The target is an alkylphosphonate utilization protein from Flavobacteriaceae, possibly a single domain of it, and the binder is a nanobody (VHH).

Target sequence: EDDENKVIHRDVNGVILSTGDSVVLIKDLKVKGSSMVAKQGTSVRNIRLDHENAEYIEGRVDGQTIVIITQYVKKI

Starting nanobody: QVKLEESGGGLVQAGGSLRLSCAASERTSSILAMAWFRQAPGAEREFVAVIRWSGGSTYYADSVKGRFTISRDNAKVTVYLQMNNLKREDTAVYFCAVITPVGASNLEGSGDYWGQGTQVTVSS

Modelled complex:
């Protein structure tokens, strides 16, 4: 099976994101479905890519599985 | 507003299988994910499984991992829950939920729209 990712994910600065990367939030975000407000600078590690939608990535924050728009993150 | 119609619940012997379905209204414009939650008598509602509407990523509660499979049919705007090797502990009302798009969302936390629930009863 071909694992090639045809949808390219870019952080807020246009930097290409890959599965397993770590990112930080560029602003405070209310996380829907949680009482958490994820603060600017919070790390989201070991991300997964939505291979059908360049706008979204998925990762773990504070024990929760969070989906986040790539424009709210910066690759570190 | 999304309307959700669940089906497929019932009485089943331990070790058996059931398949739940949940169809969303075609007048719903956007879906981030669809999920199943359940609530046993006297307990809090708990997360069971979620599937991202785009890309198809799935996540499961530890208690059902390996036994339950969530799937979707985007054309029918329908989510399914295949429940195998059912245990008495799986007895609950199962709720379908839709999560709508937002900048950040906990996929396992809650939904924006909910069905009325379908009862699953596992007899010993």
């Amino acid at each position: 099976e071909d694992d090639e990712n045809k949808v390219i994910h870019r952080d807020v600065n246009g930097v290409i994101l890959s599965t397993g990367d770590s990112v930080v939030l560029i602003k405070d975000l209310k996380v829907k479905g949680s009482s958490m407000v994820a603060k600017q600078g919070t790390s989201v590690r070991n991300i997964r890519l939505d291979h059908e939608n360049a706008e979204y990535i998925e990762g773990r924050v504070d024990g929760q599985t969070i989906v986040i728009i790539t424009q709210y993150v910066k690759k570190i | 507003q999304v309307k959700l119609e669940e089906s497929g619940g019932g009485l089943v012997q331990a070790g058996g299988s059931l398949r739940l379905s949940c169809a969303a209204s075609e007048r719903t414009s956007s879906i981030l994910a669809m999920a199943w939650f359940r609530q046993a008598p006297g307990a809090e509602r708990e997360f069971v499984a979620v599937i991202r509407w785009s890309g198809g990523s799935t996540y499961y509660a530890d208690s059902v991992k390996g036994r339950f499979t969530i799937s979707r049919d985007n054309a029918k705007v329908t989510v399914y829950l295949q429940m195998n090797n059912l245990k008495r502990e799986d007895t609950a009302v199962y709720f379908c939920a839709v999560i709508t798009p937002v900048g950040a969302s906990n996929l396992e936390g809650s939904g924006d729209y909910w069905g009325q629930g379908t009862q699953v009863t596992v007899s010993s």

Residues are numbered sequentially along each chain, with no antibody numbering scheme. Nothing here is measured in a laboratory: every structure and every effect comes from computation.

In the starting model, the binder's CDR3 runs between a target strand and a target loop. Binder Gly103, Ser105 and Leu107 form backbone hydrogen bonds with target Ile69, Val67 and Thr65, while binder Ala104 and Asn106 do the same with target Lys32. CDR2 faces an acidic patch made of target Asp50, Glu52 and Glu58, and Leu32 of CDR1 rests on target Tyr56 and Val67. Each variant below is a single binder edit compared with the parent sequence, the best design up to that point, which is initially the starting nanobody.

What happens when CDR2 receives the edit p.Gly55His? It is predicted to destabilize the complex severely. Binder Gly55 hydrogen bonds through its backbone to target Glu52, whereas the histidine variant has no reliable pose. Glycine can adopt backbone angles that other residues resist, so the loop may need that freedom, or may simply lack room for a ring.

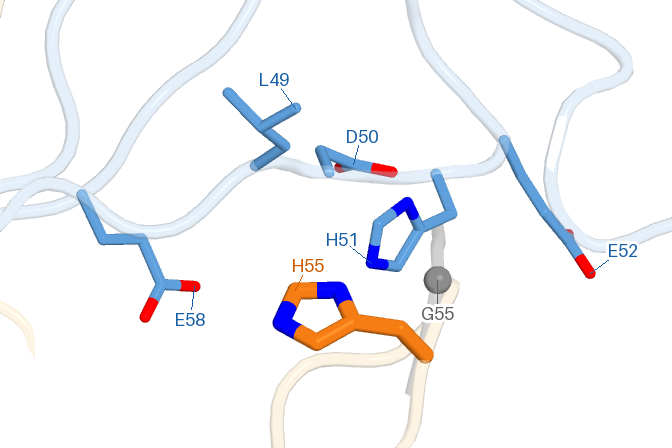
The p.Gly55His edit near target Asp50, His51 and Glu52, with the old side chain gray, the new one orange and target residues blue, as in all the close-ups. In every panel, a dashed line is a polar contact in that particular model; the description keeps to bonds found in a majority of the models.

How does p.Arg52Val, also in CDR2, fare? The modelled interface deteriorates. Binder Arg52 forms salt bridges with target Asp50 and Glu58 and lies against Glu58 and Val67. Valine, short and uncharged, only grazes the acids, and the bond from binder Gly55 to target Glu52 disappears too. The acidic patch probably needs a positive partner with arginine's reach.

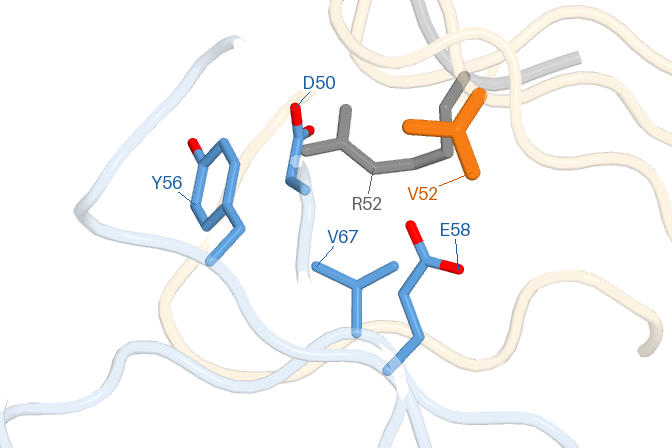
The p.Arg52Val edit with target Asp50, Tyr56, Glu58 and Val67.

What does p.Gly103Leu do in CDR3? This edit is predicted to destabilize the complex. Binder Leu103 keeps the glycine's backbone bond to target Ile69 and adds packing against Ile69 and Tyr72. The contacts do not explain the decline, which shows that extra hydrophobic contact need not make a better design.

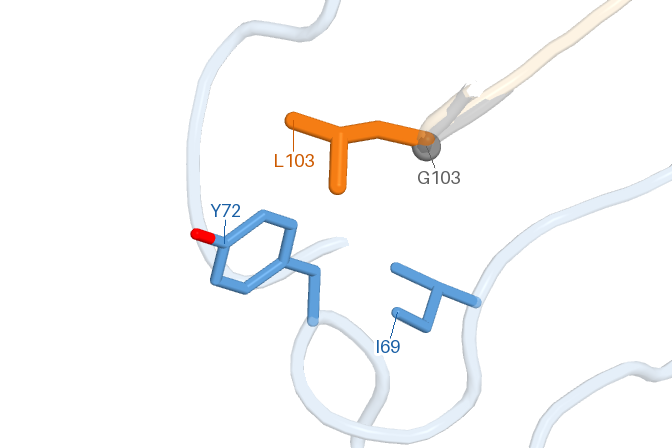
The p.Gly103Leu edit beside target Ile69 and Tyr72.

And p.Ser105Thr, further along the same loop? The modelled interface is essentially unchanged, and the edit is not kept. Threonine preserves the backbone pairing between binder Ser105 and target Val67, and binder Ser110 gains a hydrogen bond to the backbone of target Lys32. Threonine is small and suits extended backbones, which may be why it fits.

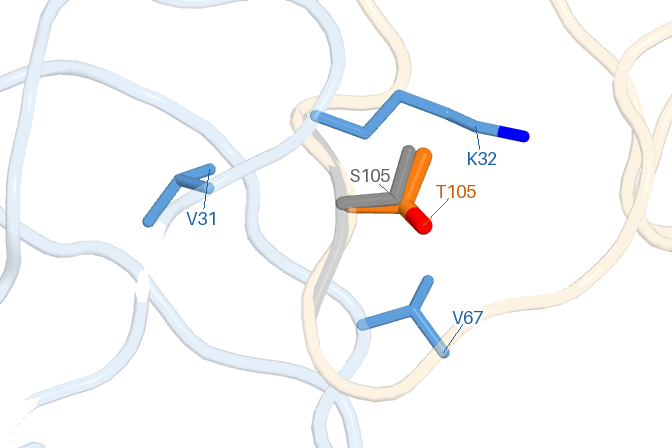
The p.Ser105Thr edit with target Val31, Lys32 and Val67.

What about p.Ser105Arg at that position? Here the modelled interface deteriorates sharply. The serine's pairing with target Val67 gives way to a complex that cannot be modelled with confidence. Since threonine is tolerated, the likely trouble is arginine's length or charge in the middle of the paired segment, close to target Lys32.

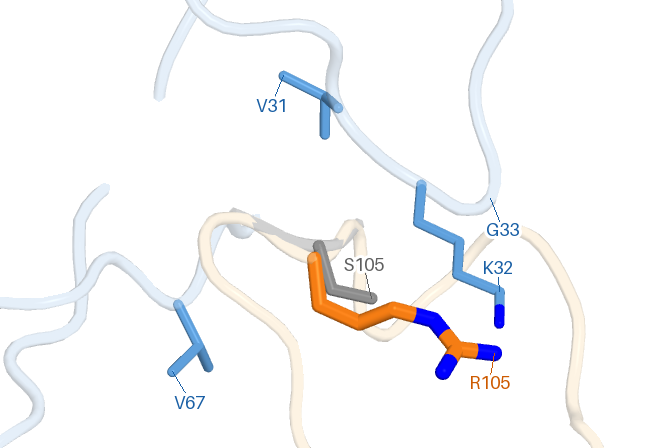
The p.Ser105Arg edit with target Val31, Lys32, Gly33 and Val67.

Back in CDR2, what comes of p.Arg52Ile? A large destabilization of the complex is predicted. Isoleucine cannot reproduce the arginine's salt bridges to target Asp50 and Glu58, and no dependable pose emerges. Both branched hydrophobic replacements thus point to a need for charge pairing, though the contacts do not say why isoleucine does worse than valine.

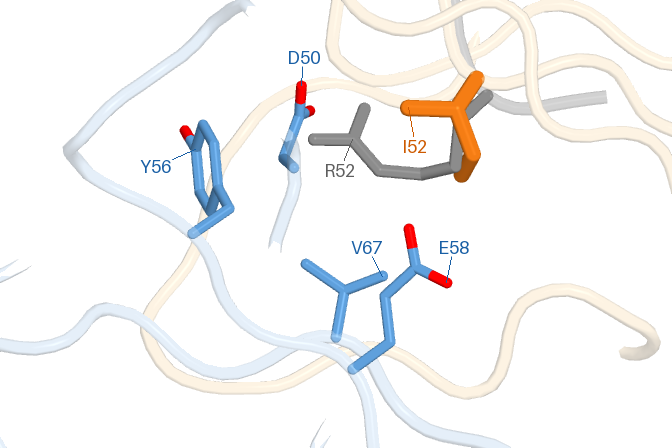
The p.Arg52Ile edit facing target Asp50, Tyr56, Glu58 and Val67.

How does the complex respond to p.Tyr59Lys, at the end of CDR2? The modelled interface deteriorates. Binder Tyr59 hydrogen bonds to target Glu58 and packs against Glu58 and Thr65. Lysine might seem a natural partner for the glutamate, but it merely brushes Thr65.

Elsewhere, binder Arg52 loses its packing on target Glu58 and binder Ser57 its hydrogen bond to it. A bond to the target loop's backbone is lost from binder Asn106 and another gained from Ser110. The tyrosine ring seems to organize the contacts around target Glu58 in a way that a flexible charge cannot.

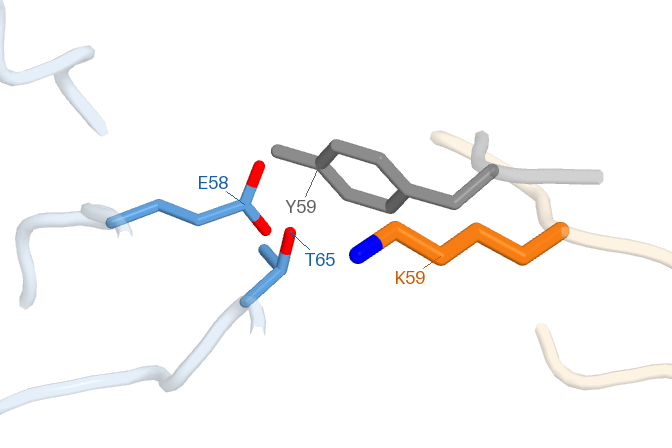
The p.Tyr59Lys edit with target Glu58 and Thr65.

In CDR1, what is the effect of p.Leu32Phe? It is predicted to destabilize the complex strongly. Binder Leu32 nestles against target Tyr56 and Val67, but with phenylalanine the binder's placement becomes uncertain. The wider, rigid ring may fit poorly in a space bordered by target Asp50 and Glu58.

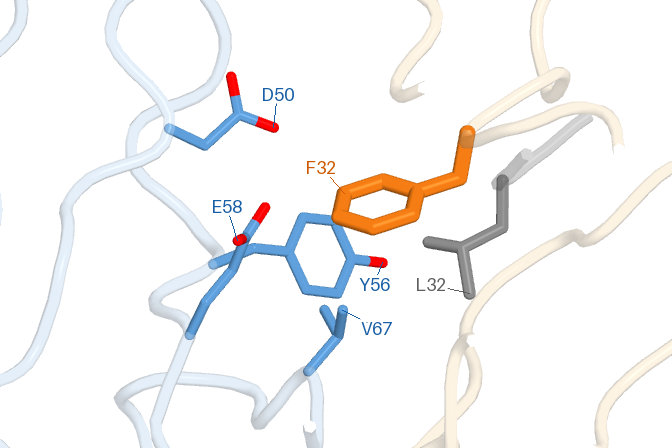
The p.Leu32Phe edit among target Asp50, Tyr56, Glu58 and Val67.

Where does p.Tyr59Asn lead? The modelled interface deteriorates drastically, leaving no trustworthy pose. Asparagine can form hydrogen bonds, but it is probably too short to reach target Glu58 and cover Thr65 as tyrosine does. Together with the lysine variant, this suggests that polarity alone is insufficient at binder position 59.

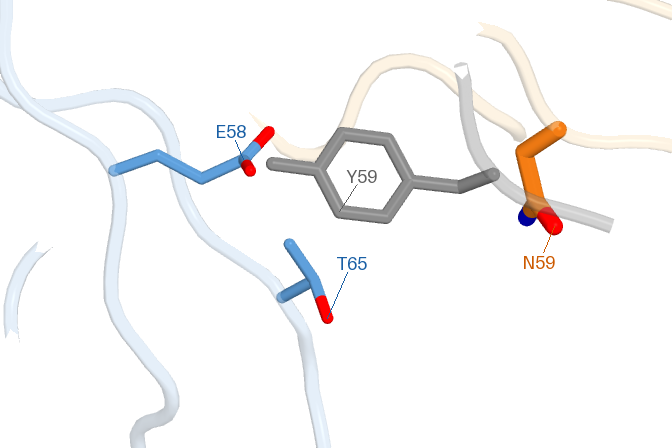
The p.Tyr59Asn edit near target Glu58 and Thr65.

What follows from p.Val102Ser in CDR3? The edit is predicted to stabilize the complex, and this variant becomes the parent sequence. Serine lies against target Lys32 just as valine does, while binder Asn106 loses its hydrogen bond to the backbone of target Gly33. These contacts do not account for the gain. One possibility is that a smaller, unbranched residue lets the loop settle more easily.

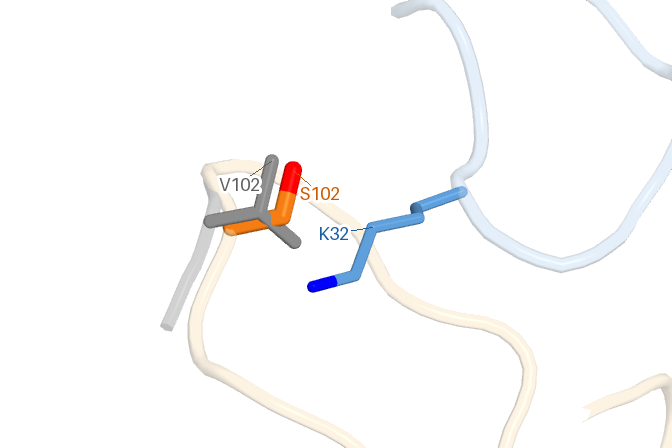
The p.Val102Ser edit beside target Lys32.

With Ser102 in the binder, how does p.Asn106Tyr turn out? A severe loss of stability is predicted for the complex. Binder Asn106 pairs with the backbone of target Lys32, hydrogen bonds to Gln64, and packs among Gly33, Gln64 and Ile66. The tyrosine variant cannot be placed confidently, perhaps because a large ring overfills this niche between the target's loop and strand.

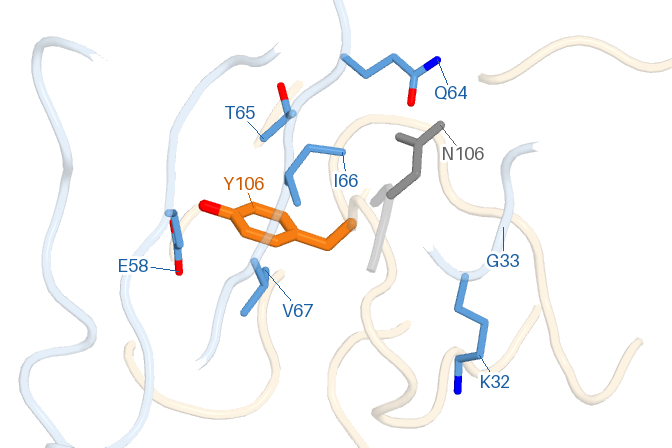
The p.Asn106Tyr variant laid onto the earlier design's pose, with target Lys32, Gly33, Gln64 and Ile66 among the residues drawn.

What does p.Leu32Tyr bring to CDR1? The modelled interface deteriorates. Like leucine, tyrosine contacts target Tyr56 and Val67, and it also packs against Asp50 and hydrogen bonds to Glu58. Binder Ser54 and Pro101 gain packing on target Glu52 and Tyr56, respectively.

However, binder Arg52 loses its salt bridge to target Asp50 and its contact with Val67, and ends up near the like-charged target Arg48. The bond from binder Gly55 to target Glu52 also goes. An aromatic ring here appears to crowd the arginine, with the hydroxyl's bond perhaps making tyrosine less damaging than phenylalanine.

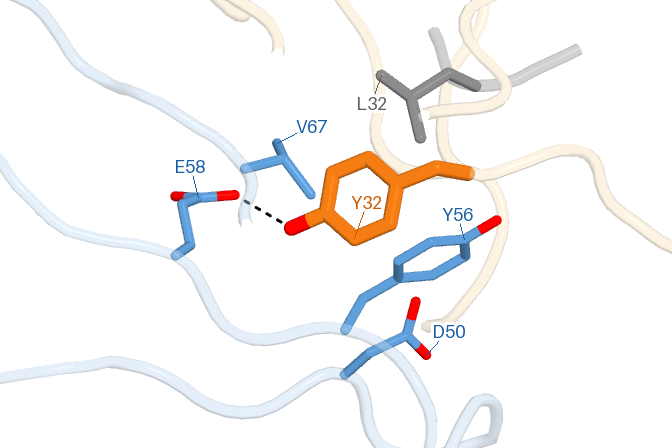
The p.Leu32Tyr edit with target Asp50, Tyr56, Glu58 and Val67.

What is the result of p.Ser54Ile in CDR2? It is predicted to destabilize the complex greatly. The hydroxyl of binder Ser54 hydrogen bonds to target Asp50, whereas isoleucine only packs against Glu52, and binder Ser57 loses its bond to target Glu58. A greasy side chain is probably a poor exchange for a hydrogen-bond donor among these carboxylates.

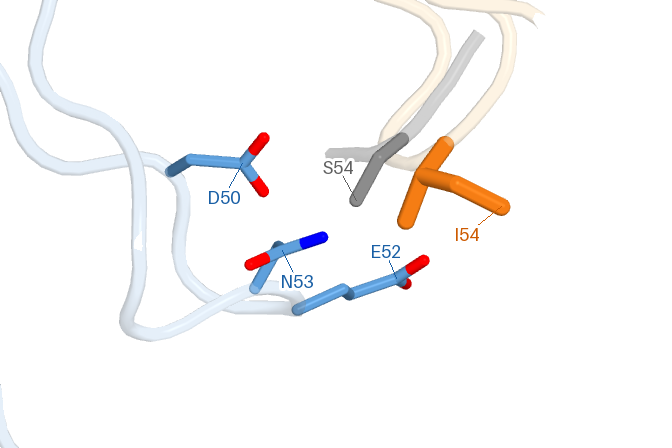
The p.Ser54Ile edit near target Asp50, Glu52 and Asn53.

Returning to CDR3, how does p.Gly103Glu compare? The predicted stability of the complex stays about level, so the parent sequence is retained. Glutamate keeps the backbone bond to target Ile69, forms a salt bridge with Lys27 and packs against Tyr72, while binder Asn106 regains its bond to target Gly33. The salt bridge may offset a cost of replacing glycine that leucine leaves unpaid.

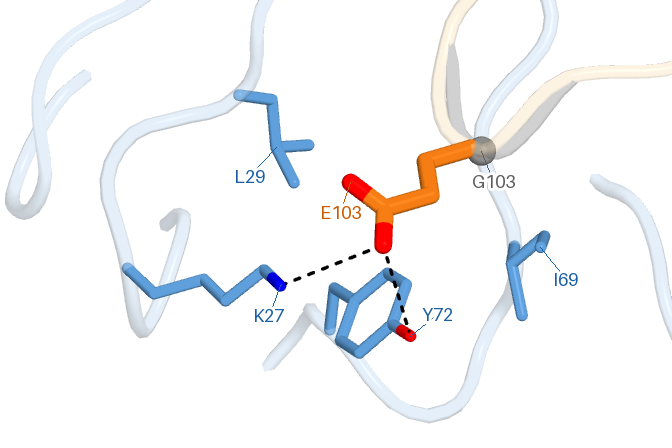
The p.Gly103Glu edit with target Lys27, Leu29, Ile69 and Tyr72.

What happens with p.Gly109Leu, later in CDR3? The modelled interface deteriorates markedly. Binder Gly109 makes only glancing contact with target Gly33. Leucine packs against that residue, and binder Ser110 gains a bond to the backbone of target Lys32. These additions do not explain the loss, but the binder's loop may rely on glycine's flexibility to turn here.

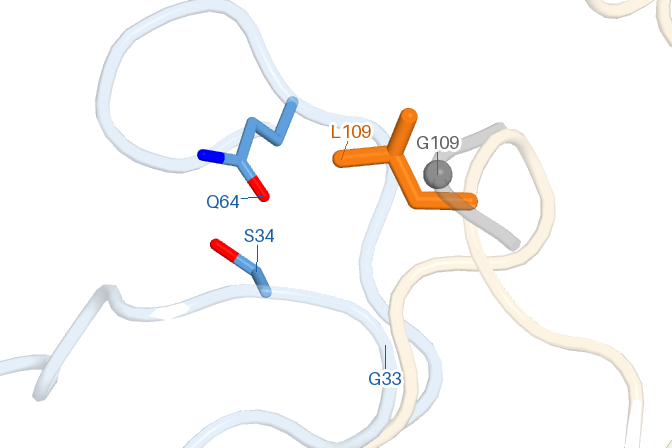
The p.Gly109Leu edit near target Gly33, Ser34 and Gln64.

What does p.Thr100Glu change in CDR3? The modelled interface holds roughly steady, and the edit is not carried forward. Binder Thr100 hydrogen bonds to target Lys32 through both its backbone and its side chain. Glutamate keeps only the backbone bond and forms no salt bridge, despite the opposite charges, while binder Asn106 recovers its bond to target Gly33. The backbone seems to matter more than the side chain here.

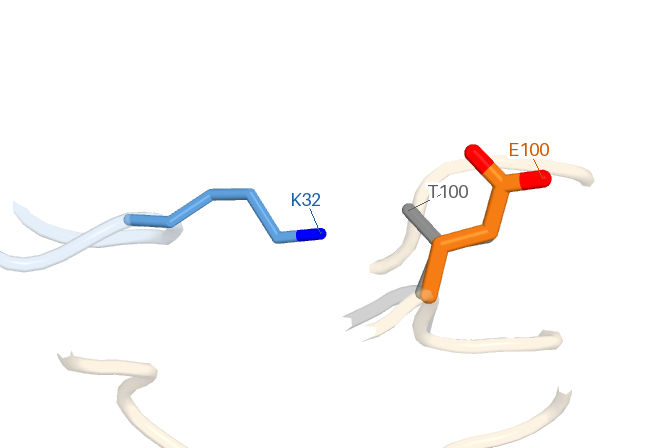
The p.Thr100Glu edit beside target Lys32.

And next door, p.Pro101Tyr? The modelled interface improves, and the variant, which also carries Ser102, becomes the parent sequence. Binder Pro101 offers a backbone hydrogen bond to target Lys32. Tyrosine gives this up, but hydrogen bonds to target Asp50 and Asn53 and packs against Tyr56.

The surroundings adjust: binder Ser54, Asn106 and Leu107 gain packing on target Glu52, Ser34 and Thr65, respectively. Binder Leu32 leaves target Tyr56, binder Arg52 stops packing on target Glu58, and binder Gly55 loses its bond to target Glu52. The benefit plausibly comes from a side chain that matches both the aromatic and the polar parts of this patch.

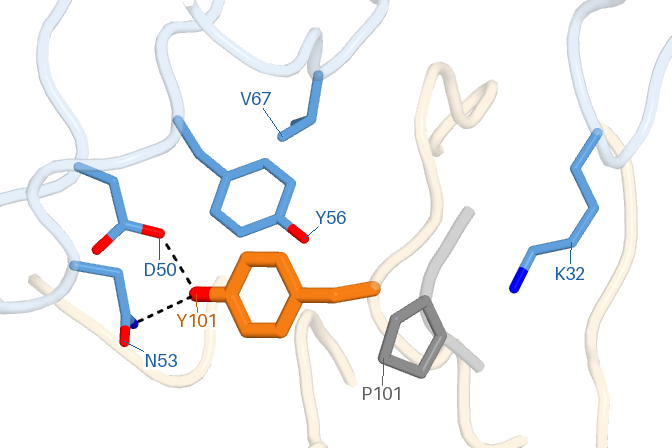
The p.Pro101Tyr edit with target Lys32, Asp50, Asn53, Tyr56 and Val67.

On this parent sequence, what does p.Asn106Ile do? It is predicted to destabilize the complex heavily, and no convincing pose is found. Binder Asn106 sits among target Ser34, Gln64 and Ile66, hydrogen bonding to Gln64 and to the backbone of Lys32. Isoleucine has no amide to offer Gln64. Taken with the tyrosine variant, this suggests that the niche prefers a compact polar side chain.

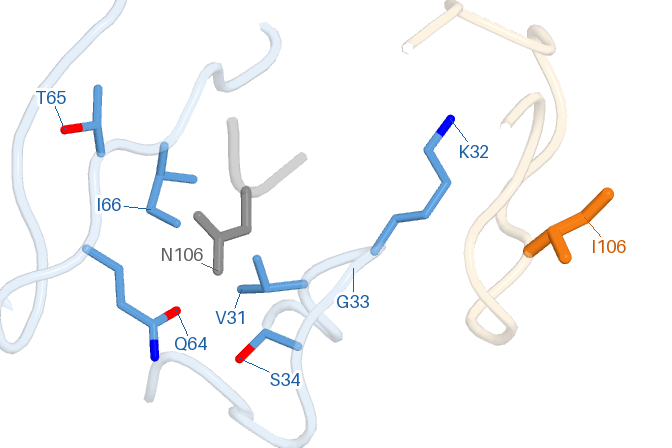
The p.Asn106Ile variant laid onto the earlier design's pose, with target Lys32, Ser34, Gln64 and Ile66 among the residues drawn.

How does p.Ser102Ala affect the complex? The modelled interface is about as good as before, and serine stays. Alanine likewise rests against target Lys32, while binder Tyr101 gains contact with target Val67 and binder Ser110 with target Gly33. The hydroxyl therefore looks dispensable, and serine's advantage over valine more likely reflects its size or shape.

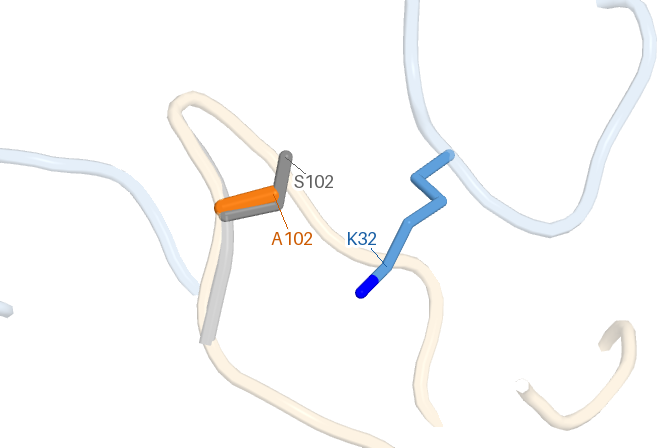
The p.Ser102Ala edit beside target Lys32.

Which design is best overall? It is the nanobody carrying p.Pro101Tyr and p.Val102Ser, whose interface is modelled with confidence and is predicted to be far better than the starting one.

Final sequence: QVKLEESGGGLVQAGGSLRLSCAASERTSSILAMAWFRQAPGAEREFVAVIRWSGGSTYYADSVKGRFTISRDNAKVTVYLQMNNLKREDTAVYFCAVITYSGASNLEGSGDYWGQGTQVTVSS

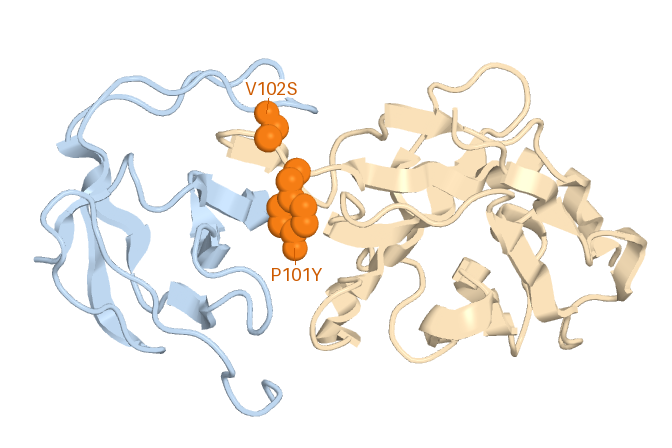
The whole final complex, with the target pale blue, the binder pale orange and the side chains that differ from the start shown as orange spheres.

What, then, does this target want from a binder? The predictions favor a CDR3 whose residues 103 to 107 pair with the backbones of target Thr65, Val67, Ile69 and Lys32, with binder Asp112 forming a salt bridge to that lysine. In this loop they favor tyrosine at 101 to reach target Asp50, Asn53 and Tyr56, serine or alanine at 102, serine or threonine at 105, asparagine at 106 and glycine at 109. Glutamate is tolerated at binder positions 100 and 103, without a clear gain.

At the acidic patch, the models favor binder Arg52 for its salt bridges, Ser54 for hydrogen bonding, Gly55 in the loop and Tyr59 over target Glu58 and Thr65, with binder Leu32 against target Val67. They disfavor branched hydrophobic residues at binder positions 52, 54, 103, 106 and 109, rings at 32, 55 and 106, lysine or asparagine at 59, and arginine at 105. Added contacts alone are a poor guide, since several variants gain them while the modelled interface deteriorates.